The target is a bacterial protein listed as a beta-lactamase, and the sequence used here may be just one domain of it. The binder is a minibinder of 75 residues.

Target sequence: MNFINYVYIVMDKKTGDIAIVDPSWDLSKIESYLRQLNGNLRVILLTHSHLDHVNLVNPLLEKYRPHVFMSIQEIDYYHFRCDNLHPVKDGDIIKLGETEIRSLLTPGHTVGSVCYLLSNHLFTGDTIFIEGCGFCDPNGGDPKDLYHSVQKIKREVDSSIQIYPAHSYGKAPGFPLSHLMDENIYFQFTSMKPFINFRMRPNQKGLFNFK

Starting binder: MSESEEWEEIPGDPNAWRLNSEDLFIIMLEIPSIDFSKVKLEERKGNRYYLYSPDNNRLVEMYVEDGVIRSVRFI

Modelled complex:
Amino acid sequence: MNFINYVYIVMDKKTGDIAIVDPSWDLSKIESYLRQLNGNLRVILLTHSHLDHVNLVNPLLEKYRPHVFMSIQEIDYYHFRCDNLHPVKDGDIIKLGETEIRSLLTPGHTVGSVCYLLSNHLFTGDTIFIEGCGFCDPNGGDPKDLYHSVQKIKREVDSSIQIYPAHSYGKAPGFPLSHLMDENIYFQFTSMKPFINFRMRPNQKGLFNFK
Amino acid sequence: MSESEEWEEIPGDPNAWRLNSEDLFIIMLEIPSIDFSKVKLEERKGNRYYLYSPDNNRLVEMYVEDGVIRSVRFI
């Protein structure tokens, strides 16, 4: 199975304003779709600072000068820098034209990983996947934080909201949170210690050990 | 109820999907990536870094200036 980043291009239909979530790798393909949408790139939403989520931030800034958003926790811990960078805190609202985007601080994969919540869509980066959750980066990641972030999602996100992760390990994005509650083992734990023991179990080498 | 939305394949692009909802138009792109834990060879030639992924047999070139990625492309 090839390793994949999902890049999401989101247009507010009333204004034509466009956001990109975690832009990576293929600038020409992204630009092709920007042209097809015939809108204006105004916002980059960064779920966290790992290289495969941010490597097109500066190329896109040079051409379109969007506003770039990342949690203050991620910025401060990893020293992320770019022009037009706006730190966000848990619960902050980002405007994309007339669309409201709520920042949901969900640490654990990294110090300051964020999920971005729209009316029916949750962009989860590497915090949760349809079939698993992100590993805990040895530098700043923490399985205790990840456990609490999963509980926060269960508590604060309506179960009908569709989940759009940055990677897939078998299931396509777009399943509702209720599906994850039923089928994703990391949503089944009712206490922290079993969650941590499972997340940190041996033989987590390589791409396919996120389950 | 219309709580799940239907993604449509984009003609001519097997790695792209579109969703047209009431307030939003969304494109989902599947972009080939590099798992950095699996990179076997990394070369530096000045400000250019070349990454090799034996799983994908793809080469990536990054141009990095003053600690900032200026361009990235598959080669």

The site centers on an exposed strand near the target's N-terminus. The binder's third strand runs alongside it, making backbone hydrogen bonds with the target's Asn5, Val7, Ile9 and Met11. On either side, binder side chains meet a largely hydrophobic surface that includes Trp25, Tyr33 and Leu37.

All the structures and effects on binding that we discuss are computer predictions, not laboratory measurements. Each trial makes substitutions in the binder and is compared with the working design, the best one so far.

## Trial 1

We begin with I27L/I31M, both in the pairing strand. Binder Ile27 lies against the target's Tyr33 and Leu37, and Ile31 against its Val7, Trp25 and Asp26. Predicted binding hardly changes, so we keep the starting design. Both replacements retain their backbone bonds. The leucine adds target Ile9, and the methionine extends to Asn5, Lys29 and Ile30. Touching more residues does not automatically help.

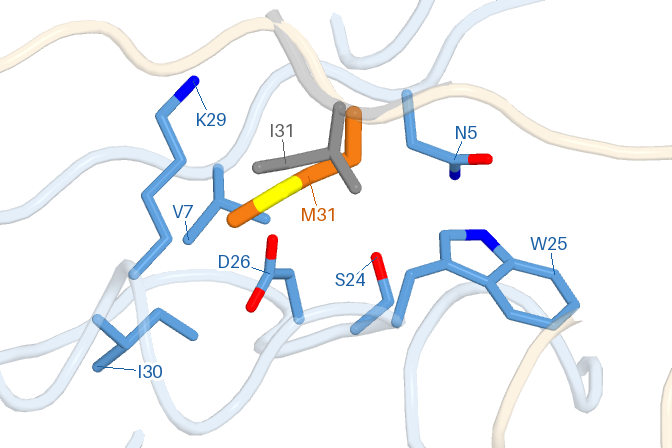
I31M, with the old side chain gray, the new one orange, and target residues including Val7, Trp25 and Ile30 blue. Throughout, dashed lines are the polar contacts of just the one model drawn; a bond that most other predictions lack is treated as absent in the text.

## Trial 2

In F25L/M28P, the same strand gives up Phe25, which touches target Met11, Lys13 and Leu37, and Met28, which touches Tyr6, Tyr8 and Pro173. The pair is predicted to impair binding and is dropped. Leucine no longer reaches Leu37. Proline keeps the methionine's neighbors, but it lacks a backbone NH and generally suits strands poorly. Either could explain the loss.

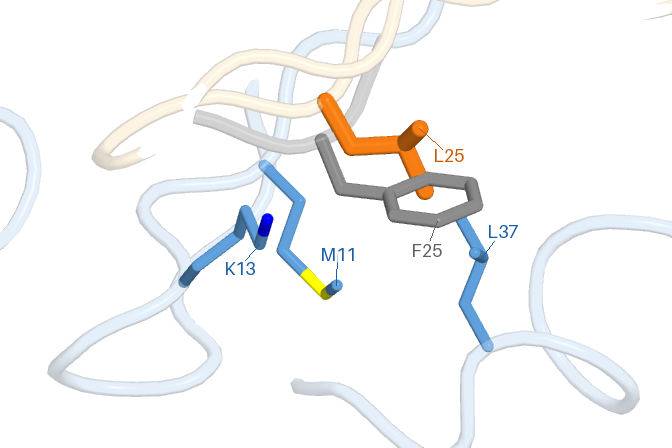
F25L near the target's Met11, Lys13 and Leu37.

## Trial 3

Next comes D23W/L29M. Binder Asp23 bonds to target Lys13 backbone to backbone, while Leu29 rests against the target's Ile30 and Tyr33. The result is a tie in the prediction, and the working design stays. Tryptophan keeps the backbone bond, which needs no particular side chain. Methionine, being flexible, appears to fit leucine's space while also touching target Val7, Ile9 and Lys29.

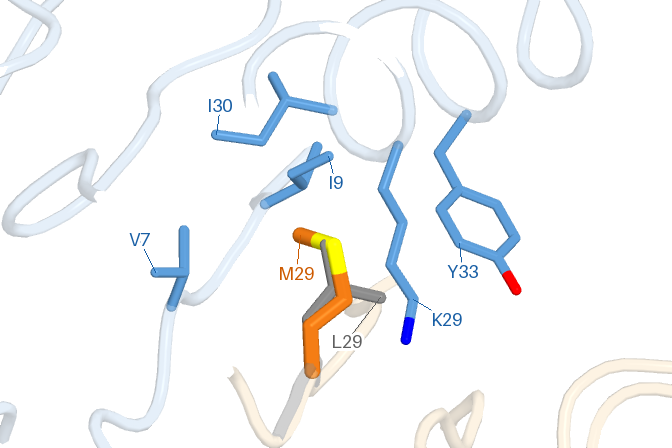
L29M among the target's Val7, Ile9, Lys29, Ile30 and Tyr33.

## Trial 4

I10V/I31L alters the binder's Ile10, a loop residue against target Tyr33, and Ile31, beside target Val7, Trp25 and Asp26. This variant scores level with the working design and is set aside. Valine still reaches Tyr33. Leucine loses Trp25 but holds its other partners, so that particular contact seems dispensable here.

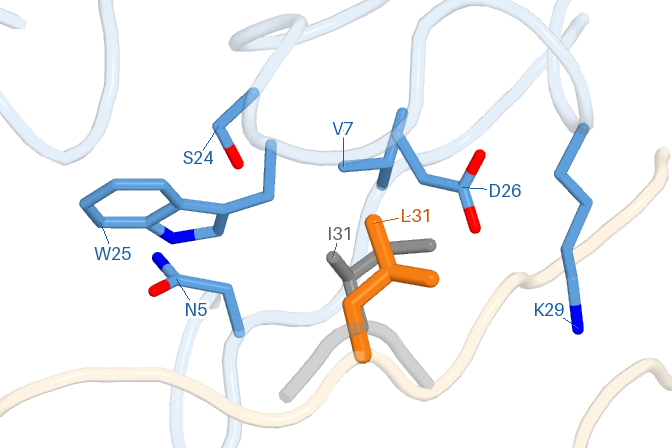
I31L with the target's Val7, Trp25 and Asp26.

## Trial 5

Now consider N20D/N56V. In the binder's second strand, Asn20 hydrogen-bonds to target Lys13, while the loop residue Asn56 only grazes target Asn2 and Phe3. The prediction shows no real difference, and neither substitution is kept. Aspartate makes a salt bridge with Lys13, and valine has no lasting partner. At the surface, where water competes for charges, a salt bridge may be worth little more than a hydrogen bond.

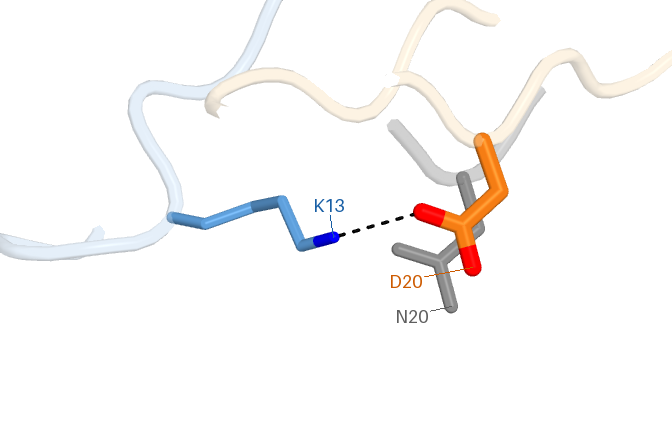
N20D beside the target's Lys13.

## Trial 6

W7F/L24V shrinks two binder side chains. Trp7, in the first strand, touches and hydrogen-bonds to target Tyr164. Leu24, at the start of the pairing strand, sits against target Val10, Thr99 and Leu118. Predicted binding holds steady, leaving the working design in place. Phenylalanine keeps the ring contact without the hydrogen bond, and valine keeps leucine's partners and adds Met11. Smaller hydrophobic groups apparently suffice.

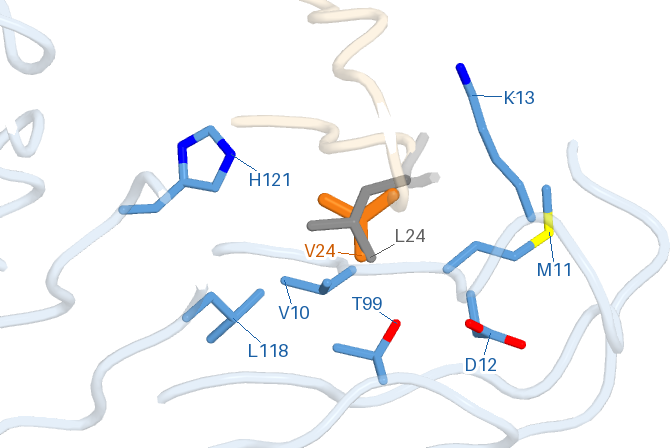
L24V near the target's Val10, Met11, Thr99 and Leu118.

## Trial 7

E5F/E22Y puts aromatic rings in two binder loops. Glu5 hydrogen-bonds to target His121, and Glu22 just brushes target Lys13. The variant comes out neither ahead nor behind in the prediction, so we move on without it. Phenylalanine trades the His121 bond for contact with target Ala172, while tyrosine stays marginal. Neither ring seems to find a pocket to fill.

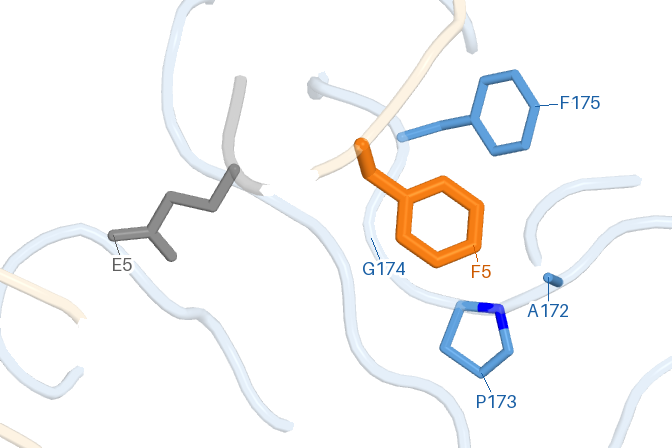
E5F near the target's Ala172, Pro173, Gly174 and Phe175, with the old binder overlaid on the new pose.

## Trial 8

With E22K/E30T we change the binder's peripheral Glu22, near target Lys13, and Glu30 in the pairing strand, which touches target Ile4 and Tyr6 and hydrogen-bonds to the latter. Modelled binding is essentially unchanged, and the pair is not adopted. Position 22 gains a hydrogen bond to Lys13 involving the backbone. Threonine keeps both neighbors without bonding to Tyr6, suggesting that this bond matters little.

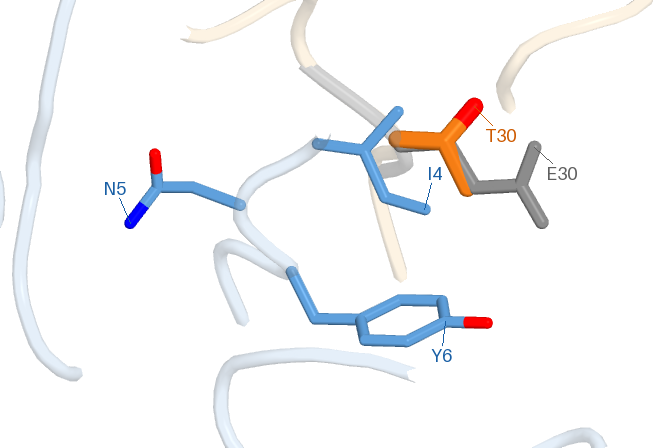
E30T alongside the target's Ile4, Asn5 and Tyr6.

## Trial 9

E5D/F36K shortens the binder's Glu5, the partner of target His121, and replaces Phe36, a loop residue lying against target Trp25 and Leu51. The variant scores about the same, and the working design stands. Neither new side chain makes a stable contact with the target. Both original interactions therefore look optional, even that of the large aromatic ring.

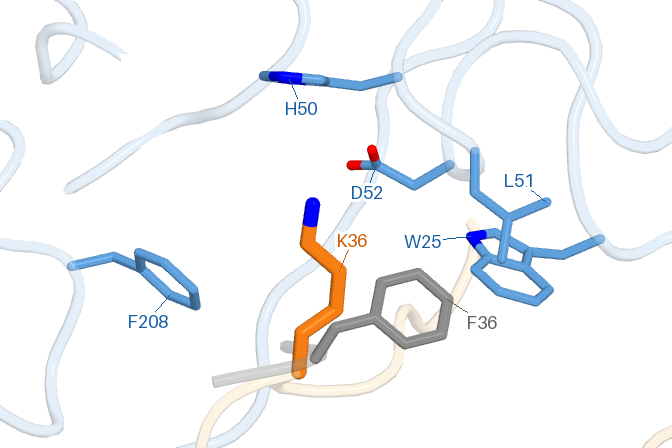
F36K with the target's Trp25, His50, Leu51 and Phe208.

## Trial 10

K38P/V60P introduces two prolines. Binder Lys38, in a loop, skims target Gly206, and Val60, in the sixth strand, touches target Trp25. There is no clear predicted gain or loss, and neither is carried forward. Both prolines sit out of regular contact, and binder Ser33 also loses its hydrogen bond to Trp25. The interface seems to depend little on these contacts.

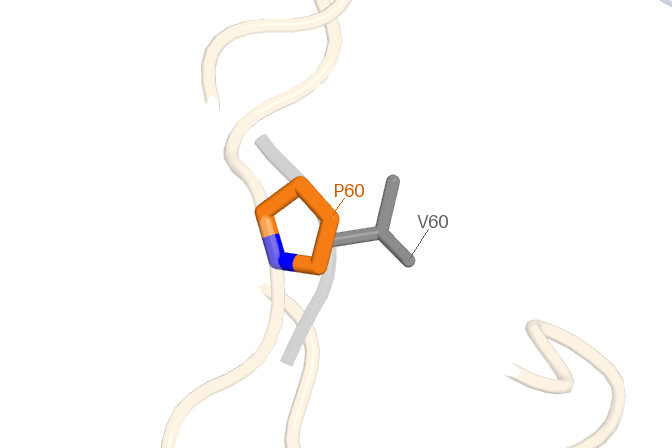
V60P, with the old binder overlaid on the new pose and no target residue near enough to draw.

## Trial 11

In E30K/R73Y, we return to the binder's Glu30, which lies along target Ile4 and Tyr6 and hydrogen-bonds to the tyrosine. Arg73, in the seventh strand, has no consistent target partner. This pair comes out ahead in the prediction and becomes the working design.

Lysine keeps both neighbors but loses the hydrogen bond, and the new Tyr73 has no consistent partner either. Binder Ser33 gains a bond to the backbone of target Phe3 while losing those to Asn5 and Trp25. These contacts do not explain the gain, and we cannot assign it to either substitution.

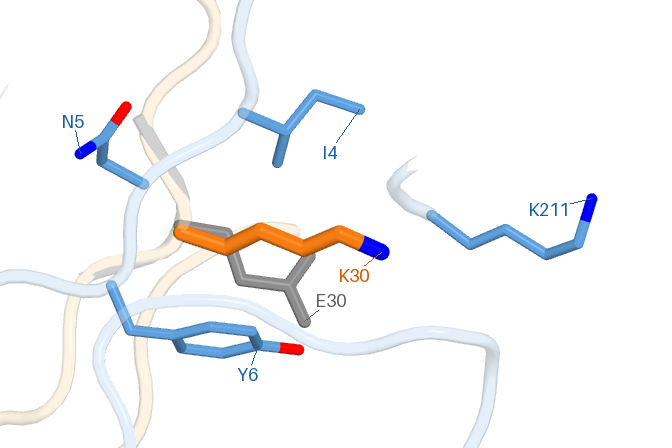
E30K with the target's Ile4, Asn5, Tyr6 and Lys211.

## Trial 12

N20D/L24N changes the binder's Asn20, hydrogen-bonded to target Lys13, and Leu24, nestled against target Val10, Thr99 and Leu118. The prediction puts it on a par with the working design, which we retain. The salt bridge to Lys13 appears again. Asparagine loses Leu118 but still touches Val10 and hydrogen-bonds to Thr99 and the Met11 backbone, perhaps making up for the lost hydrophobic contact.

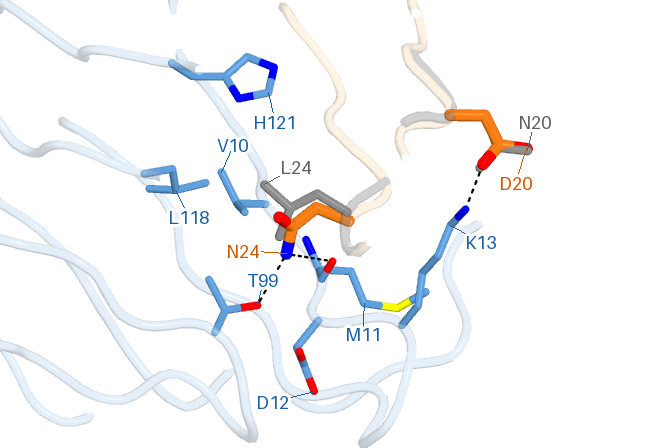
L24N and N20D near the target's Val10, Met11, Lys13 and Thr99.

## Trial 13

Now we try S33P/F74Y. Binder Ser33, in the loop after the pairing strand, touches target Phe3 and Trp25 and hydrogen-bonds to the Phe3 backbone. Phe74, in the seventh strand, lies against target His50 and Leu51. The pair is predicted to improve binding, and it joins E30K/R73Y in the working design.

Proline gives up the hydrogen bonds but nestles against target Phe3, Ile4 and Trp25. Tyr74 has new neighbors, touching target Asp26 and bonding backbone to backbone with Trp25 and Leu27. Binder Val72 gains a backbone bond with target Asn55, and binder Arg58 forms a salt bridge with target Asp26 and a hydrogen bond with Ser28. A stiffer loop and a better anchored seventh strand are plausible reasons, though the two substitutions cannot be separated.

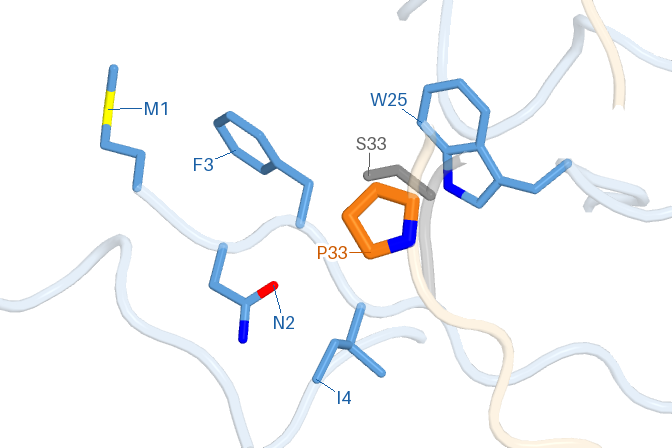
S33P beside the target's Phe3, Ile4 and Trp25.

## Trial 14

N15D/L19M concerns the fringe of the interface. Binder Asn15 is in faint contact with target Lys29, as Leu19 is with target His121 and Tyr164. Predicted binding stays where it was, and so does the working design. Aspartate makes no salt bridge with Lys29. Methionine reaches His121, but binder Leu24 loses target Val10 and Leu118, so the changes may cancel.

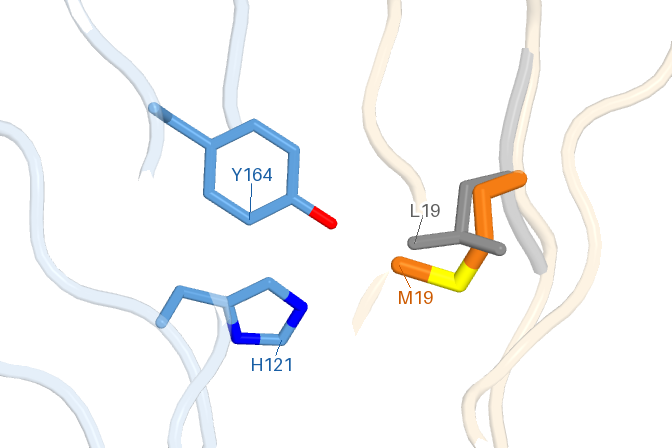
L19M near the target's His121 and Tyr164.

## Trial 15

E5P/L29F replaces the binder's Glu5, bonded to target His121, and Leu29, which fits against target Ile30 and Tyr33. It scores far below the working design and is discarded.

Proline touches target Gly174, and binder Trp7 loses its hydrogen bond to target Tyr164. Phenylalanine contacts the same residues that methionine did in trial 3, so contacts alone do not explain the drop. A rigid ring may crowd a space that a flexible chain can fit. Alternatively, proline may distort a loop that accepted phenylalanine and aspartate.

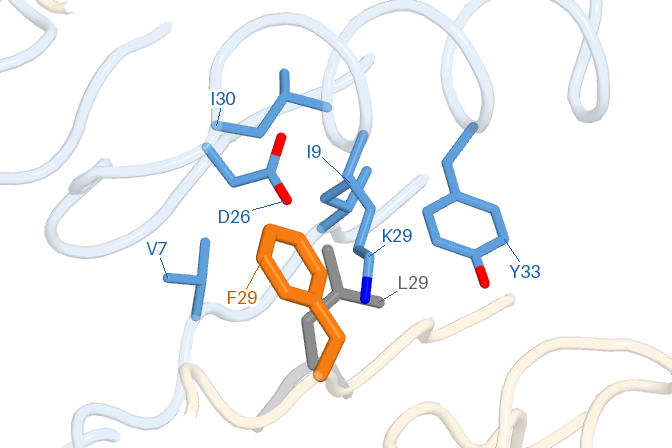
L29F among the target's Val7, Ile9, Lys29, Ile30 and Tyr33.

## Trial 16

L24G/I31M alters both ends of the pairing strand. Binder Leu24 meets target Val10, Thr99 and Leu118, while Ile31 now meets target Val7, Trp25, Asp26 and Ile30. The variant comes out behind in the prediction and is not kept.

The binder shifts, glycine makes only glancing contact, and binder Asp23 loses its backbone bond with target Lys13. Methionine keeps isoleucine's partners and adds Lys29. Since valine and asparagine were tolerated at position 24, having no side chain may loosen the strand, though I31M could also contribute.

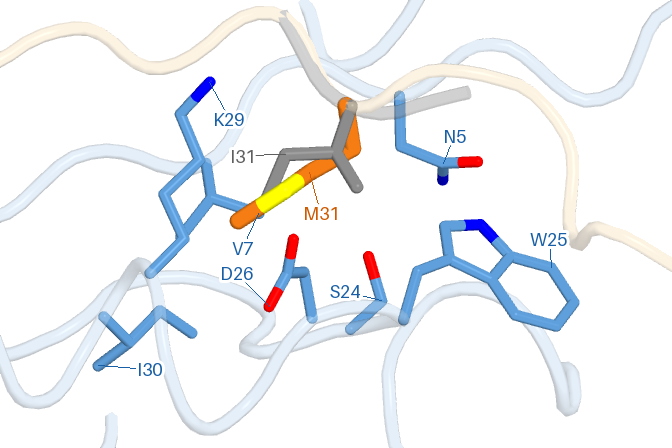
I31M with the target's Val7, Trp25, Asp26, Lys29 and Ile30.

## Trial 17

N15D/P32I changes two binder loop residues with only light contacts, Asn15 near target Lys29 and Pro32 near target Ile4 and Trp25. The prediction is for impaired binding, so the working design remains.

Aspartate stays marginal and isoleucine finds no firm partner. The binder moves, breaking the salt bridge between its Arg58 and target Asp26. N15D was tolerated in trial 14, albeit with another substitution, which hints that Pro32 matters by shaping the loop.

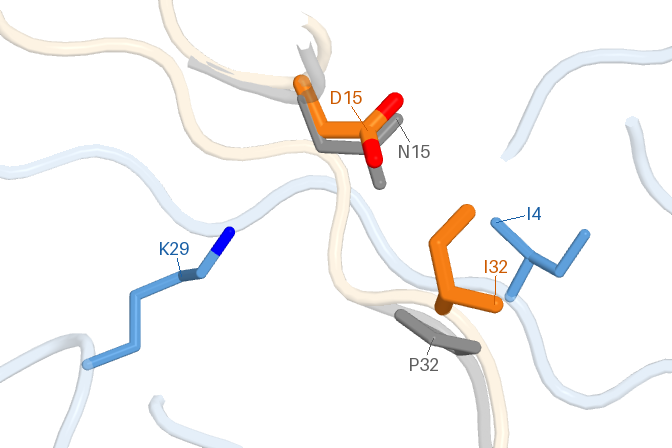
P32I and N15D with the target's Ile4 and Lys29.

## Trial 18

In F25V/I31M, the binder gives up Phe25, against target Met11 and Leu37, and Ile31, against target Val7, Trp25, Asp26 and Ile30. This scores below the working design and is set aside.

Both replacements keep those partners, but the binder shifts and its Pro33 loses target Phe3 and Trp25. Valine may fill the space less well than phenylalanine, consistent with the leucine variant in trial 2. Yet I31M, though tolerated in the starting design, also appears in the loss in trial 16, so the cause is uncertain.

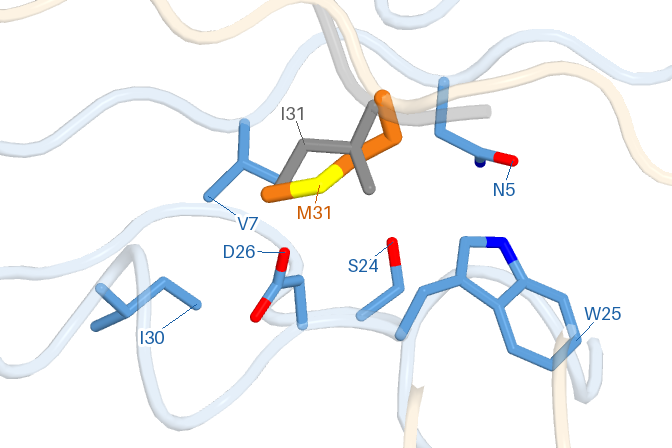
I31M near the target's Val7, Trp25, Asp26 and Ile30.

## The design and its interface

The best design overall comes from trial 13 and carries E30K/S33P/R73Y/F74Y. It scores far above the starting binder, and its interface is predicted with confidence.

Final binder: MSESEEWEEIPGDPNAWRLNSEDLFIIMLKIPPIDFSKVKLEERKGNRYYLYSPDNNRLVEMYVEDGVIRSVYYI

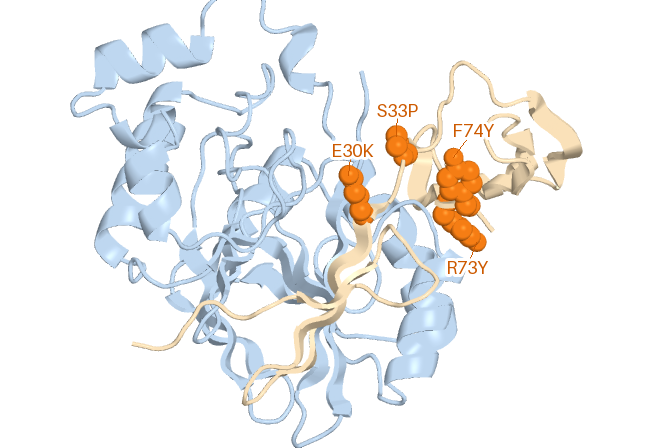
The whole final complex, with the target pale blue, the binder pale orange and the side chains that differ from the start as orange spheres.

So what does this target want? The predictions favor a strand paired along its edge, with backbone bonds from binder positions 25, 27, 29 and 31 and hydrophobic side chains facing its Val7, Met11, Ile30, Tyr33 and Leu37. They favor phenylalanine at 25, isoleucine or leucine at 27, leucine or methionine at 29, and isoleucine as the safest choice at 31. Position 24 accepts a modest hydrophobic or hydrogen-bonding side chain.

Beyond that, the favored design has lysine at 30, prolines at 32 and 33 near the target's Ile4 and Trp25, and a second anchor. There, binder Arg58 pairs with target Asp26, Val72 and Tyr74 make backbone bonds, and Tyr73 now lies against target Leu27, Leu56 and Pro59.

The predictions give little reason to add charges or rings at the fringe. They argue against a smaller side chain at 25, glycine at 24, proline at 28 and the loss of Pro32, and most strongly against phenylalanine at 29 combined with proline at 5. Each of these warnings rests on paired substitutions, so none is established for one position alone.